Side-chain substitutions in a minibinder against cystatin cpi-2

A tryptophan on a loop is the landmark of this site on cystatin cpi-2 from Brugia malayi. Beside it lies a second loop of small residues, flanked by strand valines. The binder is a helical, 94-residue minibinder. Every structure and binding outcome described here is computed rather than measured.

Target sequence: LIHRREIPHMESKGQMQRGQVLLGGWQERSPEDNEILELLPSVLTKVNQQSNDEYHLMPIKLLNVSSQVVAGVKYKMEVQVARSECKKSASEQVNLKTCKKLEGHPDQVMTLEVWEKPWEDFLQVNILETKVLSSV

Starting binder: EPPITLPAFETGEGNREVMRRGERILRKHAAGVPKREVERRFRRFLEEQFELLKRRAEEEAARNPERTSELISLIRKNAAVLRRLMRKLRALPQ

Predicted complex (target, then binder):
């Protein structure tokens, strides 16, 4: 069925994409988007709060990201992360932007669901999957 | 291409009006409304403003679908202006 259930079967010209865009659907975003990249330290801070690792994980690279505008903005992203030299046992607040990568450990790729409400400091992070990258 | 705007918040006057409306809700506390009730009204107000931003961005995206990512960023930027009001809410005494 080339009905509008899964893919709208509109004429190629003037199809209804011009008449309506629903931002509540998932939109692919550039992994080089500066605003999203600037969000990563806060996202990883939340990841670290859910982790029993001795070291704070730090972001290495945003691999892909999609967003959805729903009572705020939700993101689904894959982020390459690594253990940092910043230990959780330190009493100081950590700044992941200044942490250095801890060598001798493989990087990981985490699939994350992130929900932010820009009008407040609400940020919720759900870890959907973690994969360890093979390294030398 | 000229910059895309979200008229409700992009002008200085639009932002000032949203801030004034938010501040009126917060002032209800000084008039004796309990903080919990002010919080409820204020969160409803914020959600309404965010939905307005979303709807306006959807209207503009229909005209310029290739700029959808830019419009999402504008939603975030405009909604973030309201953080100042949220901080004022959190600072209210019980």
């Amino acid at each position: 069925l080339i009905h509008r259930r899964e893919i709208p079967h509109m004429e190629s010209k003037g199809q209804m994409q011009r008449g309506q865009v629903l931002l509540g659907g998932w939109q692919e975003r550039s992994p080089e988007d500066n605003e999203i990249l600037e969000l990563l330290p806060s996202v990883l801070t939340k990841v670290n709060q859910q982790s029993n690792d001795e070291y704070h994980l730090m972001p290495i690279k945003l691999l892909n990201v999609s967003s959805q505008v729903v009572a705020g903005v939700k993101y689904k992203m894959e982020v390459q992360v690594a253990r940092s030299e910043c230990k959780k046992s330190a009493s100081e607040q950590v700044n992941l932007k200044t942490c250095k990568k801890l060598e001798g450990h493989p990087d990981q790729v985490m699939t994350l669901e992130v929900w932010e409400k820009p009008w407040e400091d609400f940020l919720q992070v759900n870890i959907l999957e973690t994969k360890v990258l093979s390294s030398v | 291409e000229p910059p895309i705007t979200l008229p409700a918040f992009e002008t200085g006057e639009g932002n000032r009006e949203v801030m004034r409306r938010g501040e009126r809700i917060l002032r209800k506390h000084a008039a004796g409304v309990p903080k919990r009730e002010v919080e409820r009204r204020f969160r409803r107000f914020l959600e309404e403003q965010f939905e307005l931003l979303k709807r306006r961005a959807e209207e503009e995206a229909a005209r310029n679908p290739e700029r959808t990512s830019e419009l999402i960023s504008l939603i975030r930027k405009n909604a973030a202006v309201l953080r100042r009001l949220m901080r004022k809410l959190r600072a209210l005494p019980q």

The binder presents helices 3 and 4 to a surface running from target W119, past V69, to L23 and R29. Each trial modifies the best design so far, called the reference, which is initially the starting binder.

Trial 1. F50Y/R90K changes both helices. Binder F50, on helix 3, rests against target V69, A71, G72 and W119, while R90, on helix 4, forms a salt bridge with target E120. The variant's affinity is estimated to be far lower than the reference's. No reliable pose emerges, and this pair alone cannot tell us which substitution is responsible.

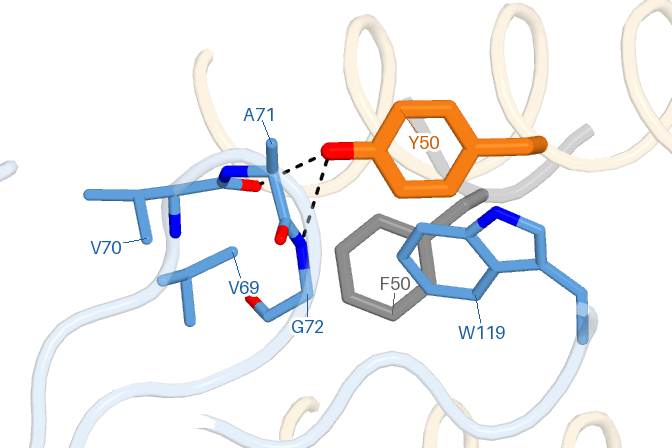
F50Y beside target V69, V70, A71, G72 and W119, with the old side chain gray, the new one orange and target residues blue. Throughout, dashed lines are the polar contacts of just the one model drawn; some don't hold up in repeat predictions, and the text doesn't count them.

Trial 2. R43N/F50M, both on helix 3, replaces the arginine paired with target E120 and the ring against target W119. The complex is predicted to hold together far less tightly than the reference. The binder's placement becomes uncertain. Losing either the charge or the flat aromatic face could plausibly contribute.

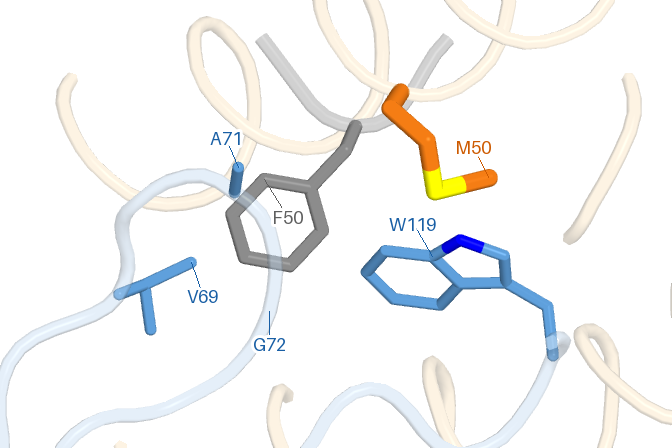
F50M with target V69, A71, G72 and W119.

Trial 3. F50I/K54Y exchanges the same ring along with binder K54, one turn away, which lies against target V69 and hydrogen-bonds to its backbone. In this binder, the pair sharply reduces predicted binding. There is no dependable geometry to inspect, but branched isoleucine may be a poor stand-in for a ring, and tyrosine for a flexible amine.

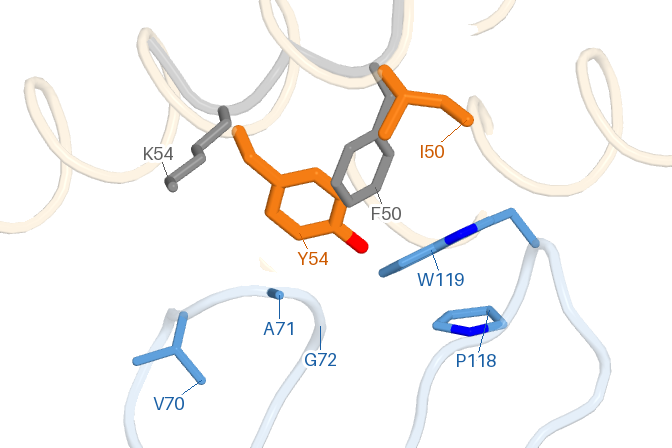
F50I/K54Y near target V70, A71, G72, P118 and W119, with the old binder laid onto the new pose.

Trial 4. F50Y alone adds a hydroxyl to the ring lying between target G72 and W119. The variant is expected to lose much of its affinity. It finds no convincing docking arrangement, so the hydroxyl is enough to upset this reference. Perhaps, with the binder seated this way, it would be buried without a hydrogen-bond partner.

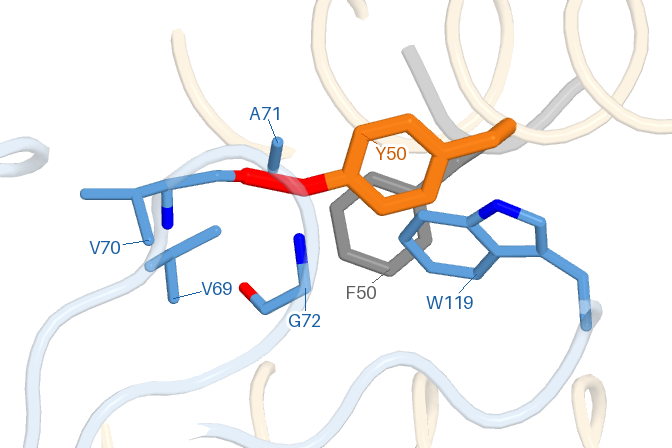
F50Y with target V69, V70, A71, G72 and W119.

Trial 5. I75M puts a longer, unbranched side chain on helix 4, where isoleucine touches target V69. Estimated affinity falls far below that of the reference. The complex has no well-defined pose. My guess is that a compact side chain fits against the valine better than flexible methionine.

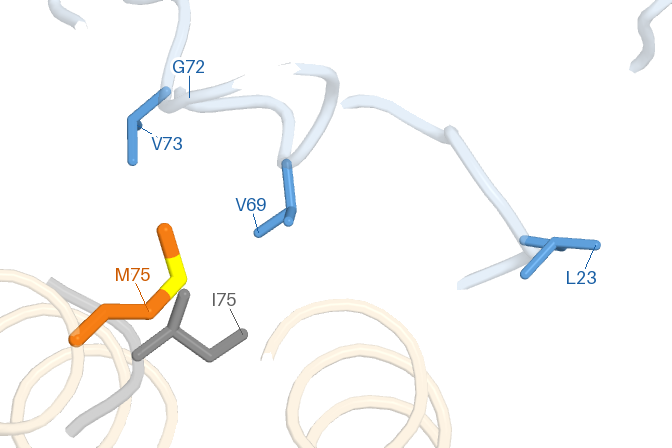
I75M with target L23, V69, G72 and V73.

Trial 6. S69Q/I75L, on helix 4, lengthens the serine that hydrogen-bonds to target R29 and moves the branch point of the side chain against target V69. The modelled complex is much weaker than the reference. It cannot be placed with confidence. Either substitution might disturb a close fit, and their effects are not separated here.

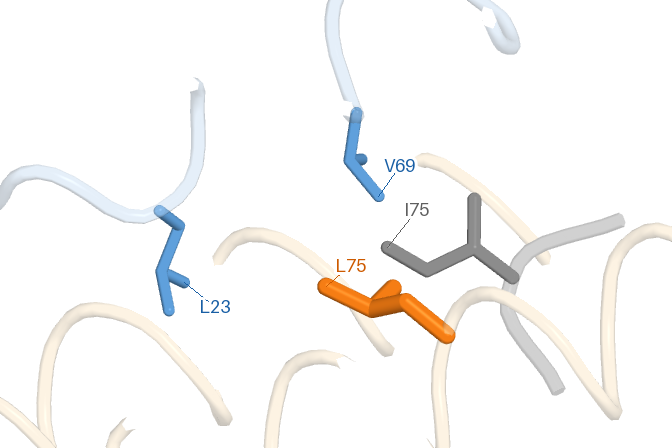
I75L with target L23 and V69.

Trial 7. L46D/E58F alters helix 3, where L46 leans on target W119 and E58 contacts target L22 and L23, hydrogen-bonding to the latter's backbone. Together they greatly reduce computed binding. No trustworthy pose results. Aspartate would put charge against an indole, and a phenylalanine side chain cannot replace the hydrogen bond, so both are suspects.

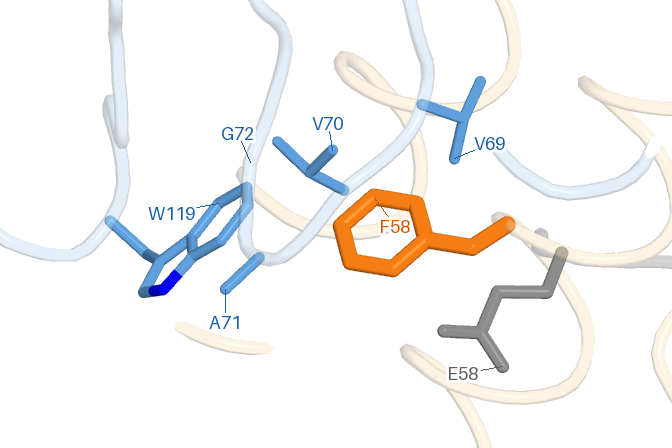
E58F with target V69, V70, A71, G72 and W119, the old binder superposed on the new pose.

Trial 8. L82M replaces a helix 4 leucine that only grazes target W119. The variant is predicted to suffer a large loss of affinity. The methionine just brushes target P118, and the binder shifts: F50 leaves target V69 and A71, and K54 loses its backbone hydrogen bond. The marginal contacts at position 82 do not explain so large an effect.

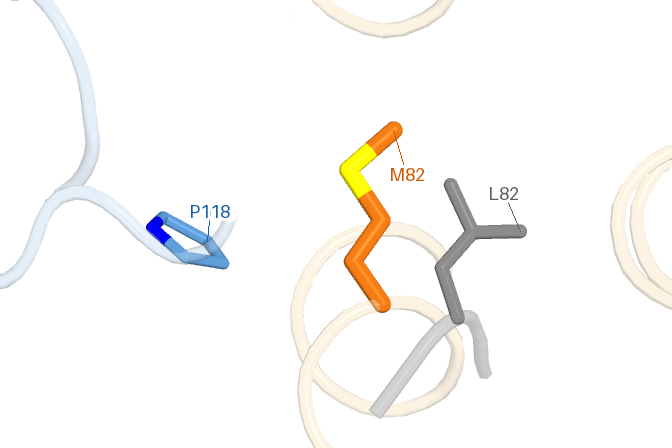
L82M beside target P118, with the old binder laid onto the new pose.

Trial 9. E58Q removes the charge from the helix 3 glutamate lying along target L22 and L23. Affinity is estimated to be lower than the reference's. Glutamine touches target V21 and L22 and hydrogen-bonds to the backbones of L22 and L23. However, binder K54 and S73 lose their hydrogen bonds to target V69 and E35, which may outweigh the local gain.

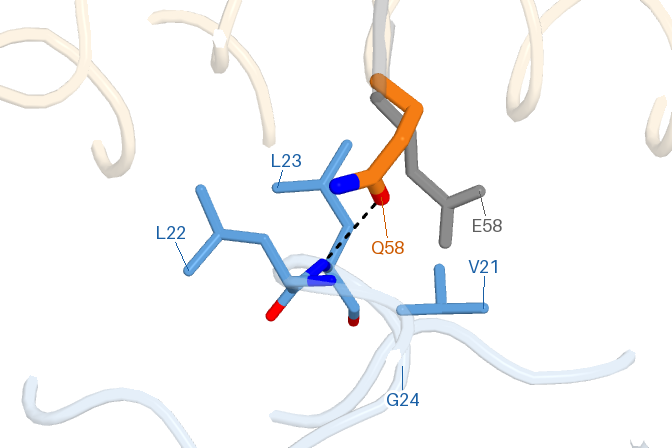
E58Q with target V21, L22, L23 and G24.

Trial 10. I72L reshapes the helix 4 residue nestled among target L23, Q27, R29 and V69. The complex is modelled as less tight than the reference. The pose moves, and leucine keeps target L23 and V69 but gives up Q27 and R29, suggesting that the polar side of this patch matters.

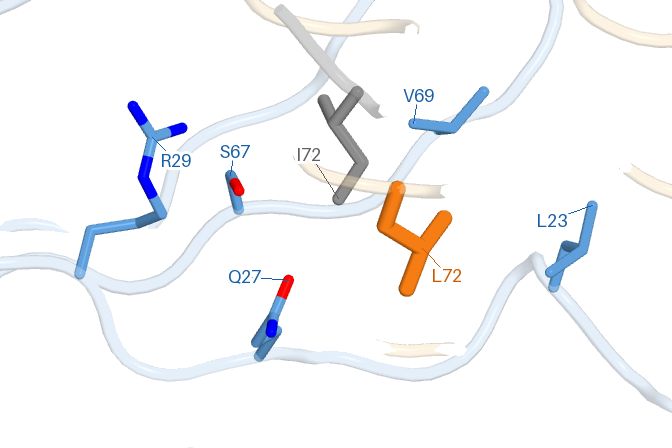
I72L with target L23, Q27, R29, S67 and V69.

Trial 11. I72T gives that same position, amid target L23, Q27, R29 and V69, a smaller side chain bearing a hydroxyl. In this binder, it strongly boosts predicted binding and becomes the reference. Threonine retains target L23 and V69 and hydrogen-bonds to R29, which seems apt for a half-polar patch. The binder also reseats, with F50 trading target V69 and A71 for V73, so the benefit may extend beyond the new bond.

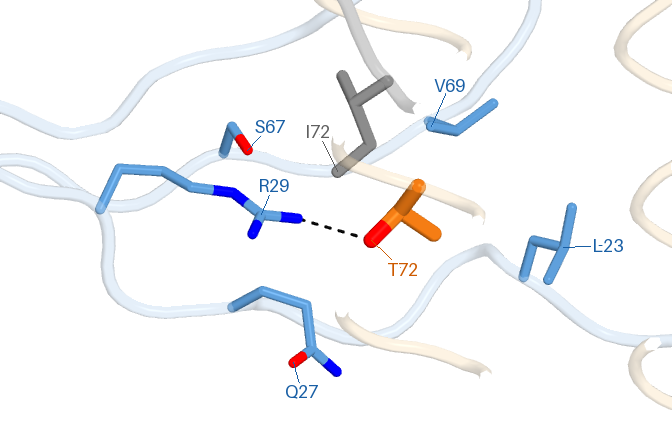
I72T with target L23, Q27, R29, S67 and V69.

Trial 12. K54I replaces the helix 3 lysine, which in this reference lies on target V69 and hydrogen-bonds to the backbone of V70. The variant is expected to lose a great deal of affinity. Its placement is unresolved. Isoleucine offers hydrocarbon but no side-chain donor, so the lysine's reach and amine probably matter.

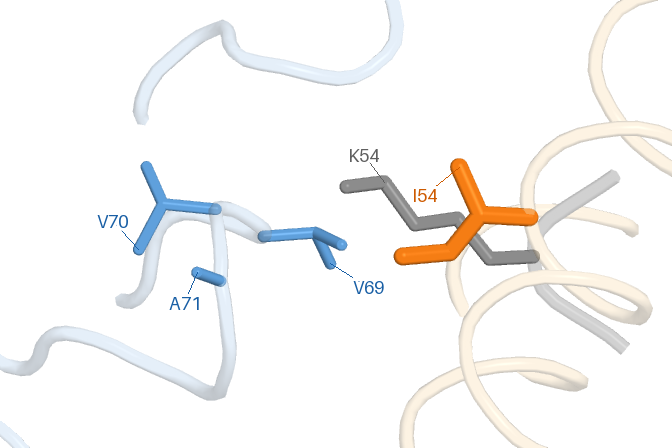
K54I with target V69, V70 and A71.

Trial 13. R90K changes the basic group on helix 4 that now touches target D121 and forms a salt bridge with it. Estimated affinity is slightly higher than the reference's, and the substitution is carried forward with I72T. Lysine preserves both interactions, while binder R83 gains contact with target P118. That looks like a small adjustment around a conserved charge pair.

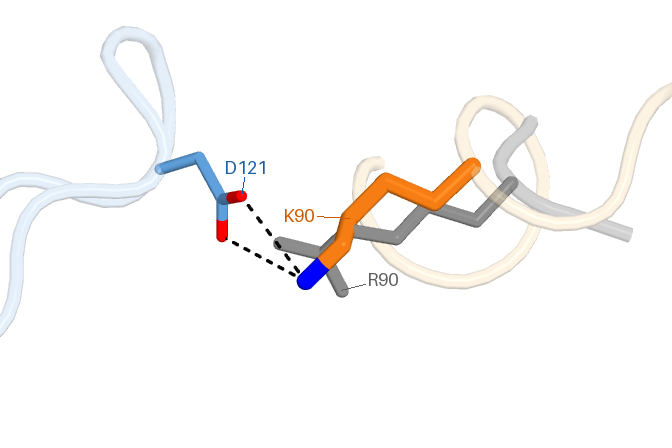
R90K with target D121.

Trial 14. F50Y/R76I changes the ring now against target G72, V73 and W119, together with binder R76 on helix 4. That arginine touches target I36 and Y75 and pairs with D33, close to the positive R29. The complex is predicted to be tighter than the reference, and both substitutions are kept. Binder Y50 hydrogen-bonds to the backbones of target V70 and G72 while staying on W119. Binder I76 lies against target R29, I36 and Y75, though T72 loses its hydrogen bond to R29. Relief of charge repulsion may help, and the reseated binder may give the hydroxyl partners it lacked in trial 4. Neither substitution can be credited alone.

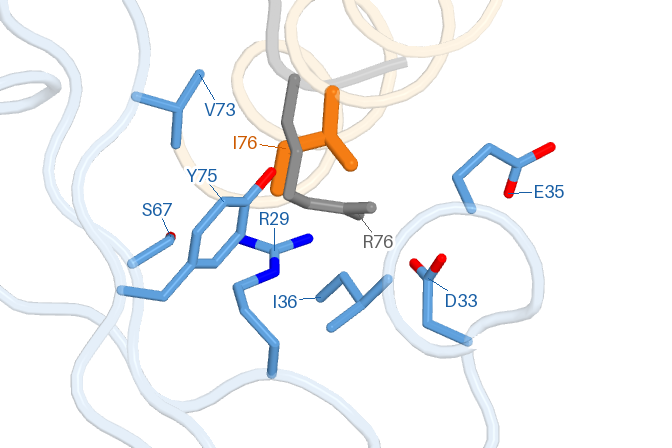
R76I with target R29, D33, E35, I36 and Y75.

Trial 15. I75L, by itself, rearranges the helix 4 side chain against target V69. It leaves predicted binding essentially unaltered, and the reference stands. Leucine keeps target V69 and adds L23, while binder E58 and E59 lose contacts with target G19, Q20 and M16, so gains and losses may cancel. Because the background has changed, this does not prove that S69Q caused the result in trial 6.

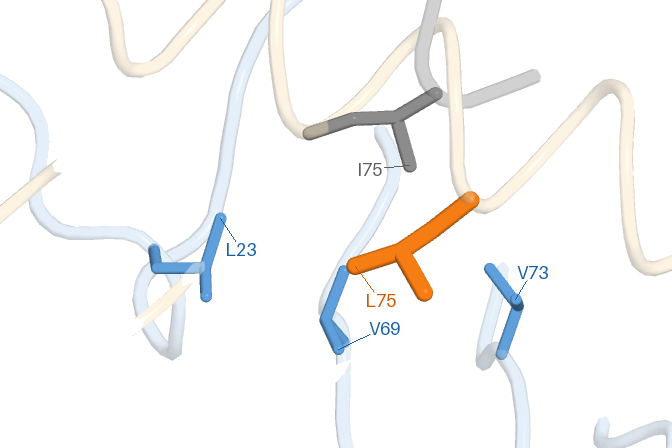
I75L with target L23, V69 and V73.

Trial 16. S69N/T72I alters helix 4, where S69 hydrogen-bonds to target R29, and T72 touches target Q27 and R29 and hydrogen-bonds to Q27. The variant is expected to keep roughly the reference's affinity and is not adopted. Asparagine maintains the bonds to target R29, while isoleucine gives up the Q27 hydrogen bond and reaches target L23 and V69. Threonine's earlier advantage may therefore depend on its surroundings, or be offset here by N69.

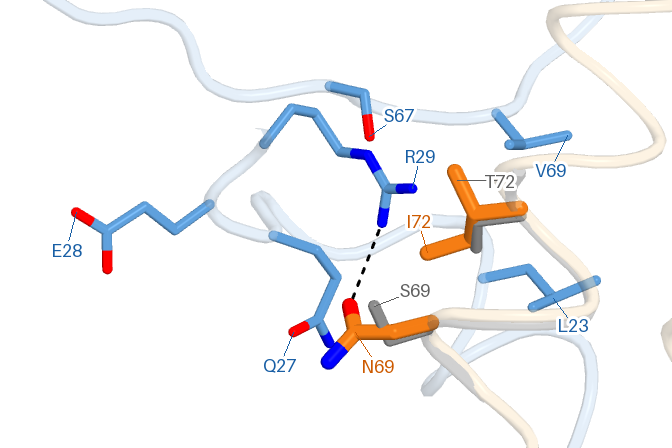
S69N/T72I with target L23, Q27, R29 and V69.

The best design overall is that of trial 14, carrying F50Y/I72T/R76I/R90K. Its interface is confidently modelled, and its predicted binding is far better than the starting binder's.

Final binder: EPPITLPAFETGEGNREVMRRGERILRKHAAGVPKREVERRFRRFLEEQYELLKRRAEEEAARNPERTSELTSLIIKNAAVLRRLMRKLKALPQ

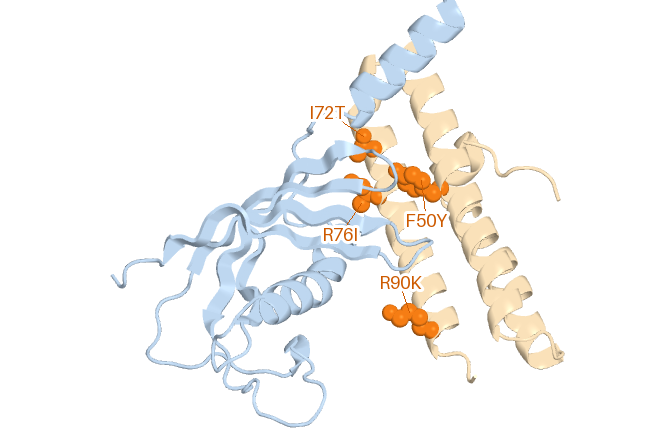
The final complex, with the target pale blue, the binder pale orange and side chains that differ from the start as orange spheres.

On helix 3, the predictions favor an aromatic ring at binder position 50 against target G72 and W119, with L46 alongside, and a lysine at 54 to reach the target backbone near V70. Tyrosine at 50 is favored only in the later background with I76, where its hydroxyl has backbone partners. Glutamate is preferred to glutamine at 58.

On helix 4, they favor a hydrogen-bonding residue at 69 and a beta-branched one at 72, both facing target R29, with threonine much preferred at 72 in the starting background. Branched hydrophobic side chains suit 75, against target V69, and apparently 76, against target I36 and Y75. A positive charge at 90 complements target D121.

The predictions argue against isoleucine at 54, leucine at 72 and methionine at 75 or 82. Removing the ring at 50 or putting an acid at 46 also looks risky, although these appear only in paired substitutions. Since small changes can reseat this binder, each preference is best judged in the pose where it will be used.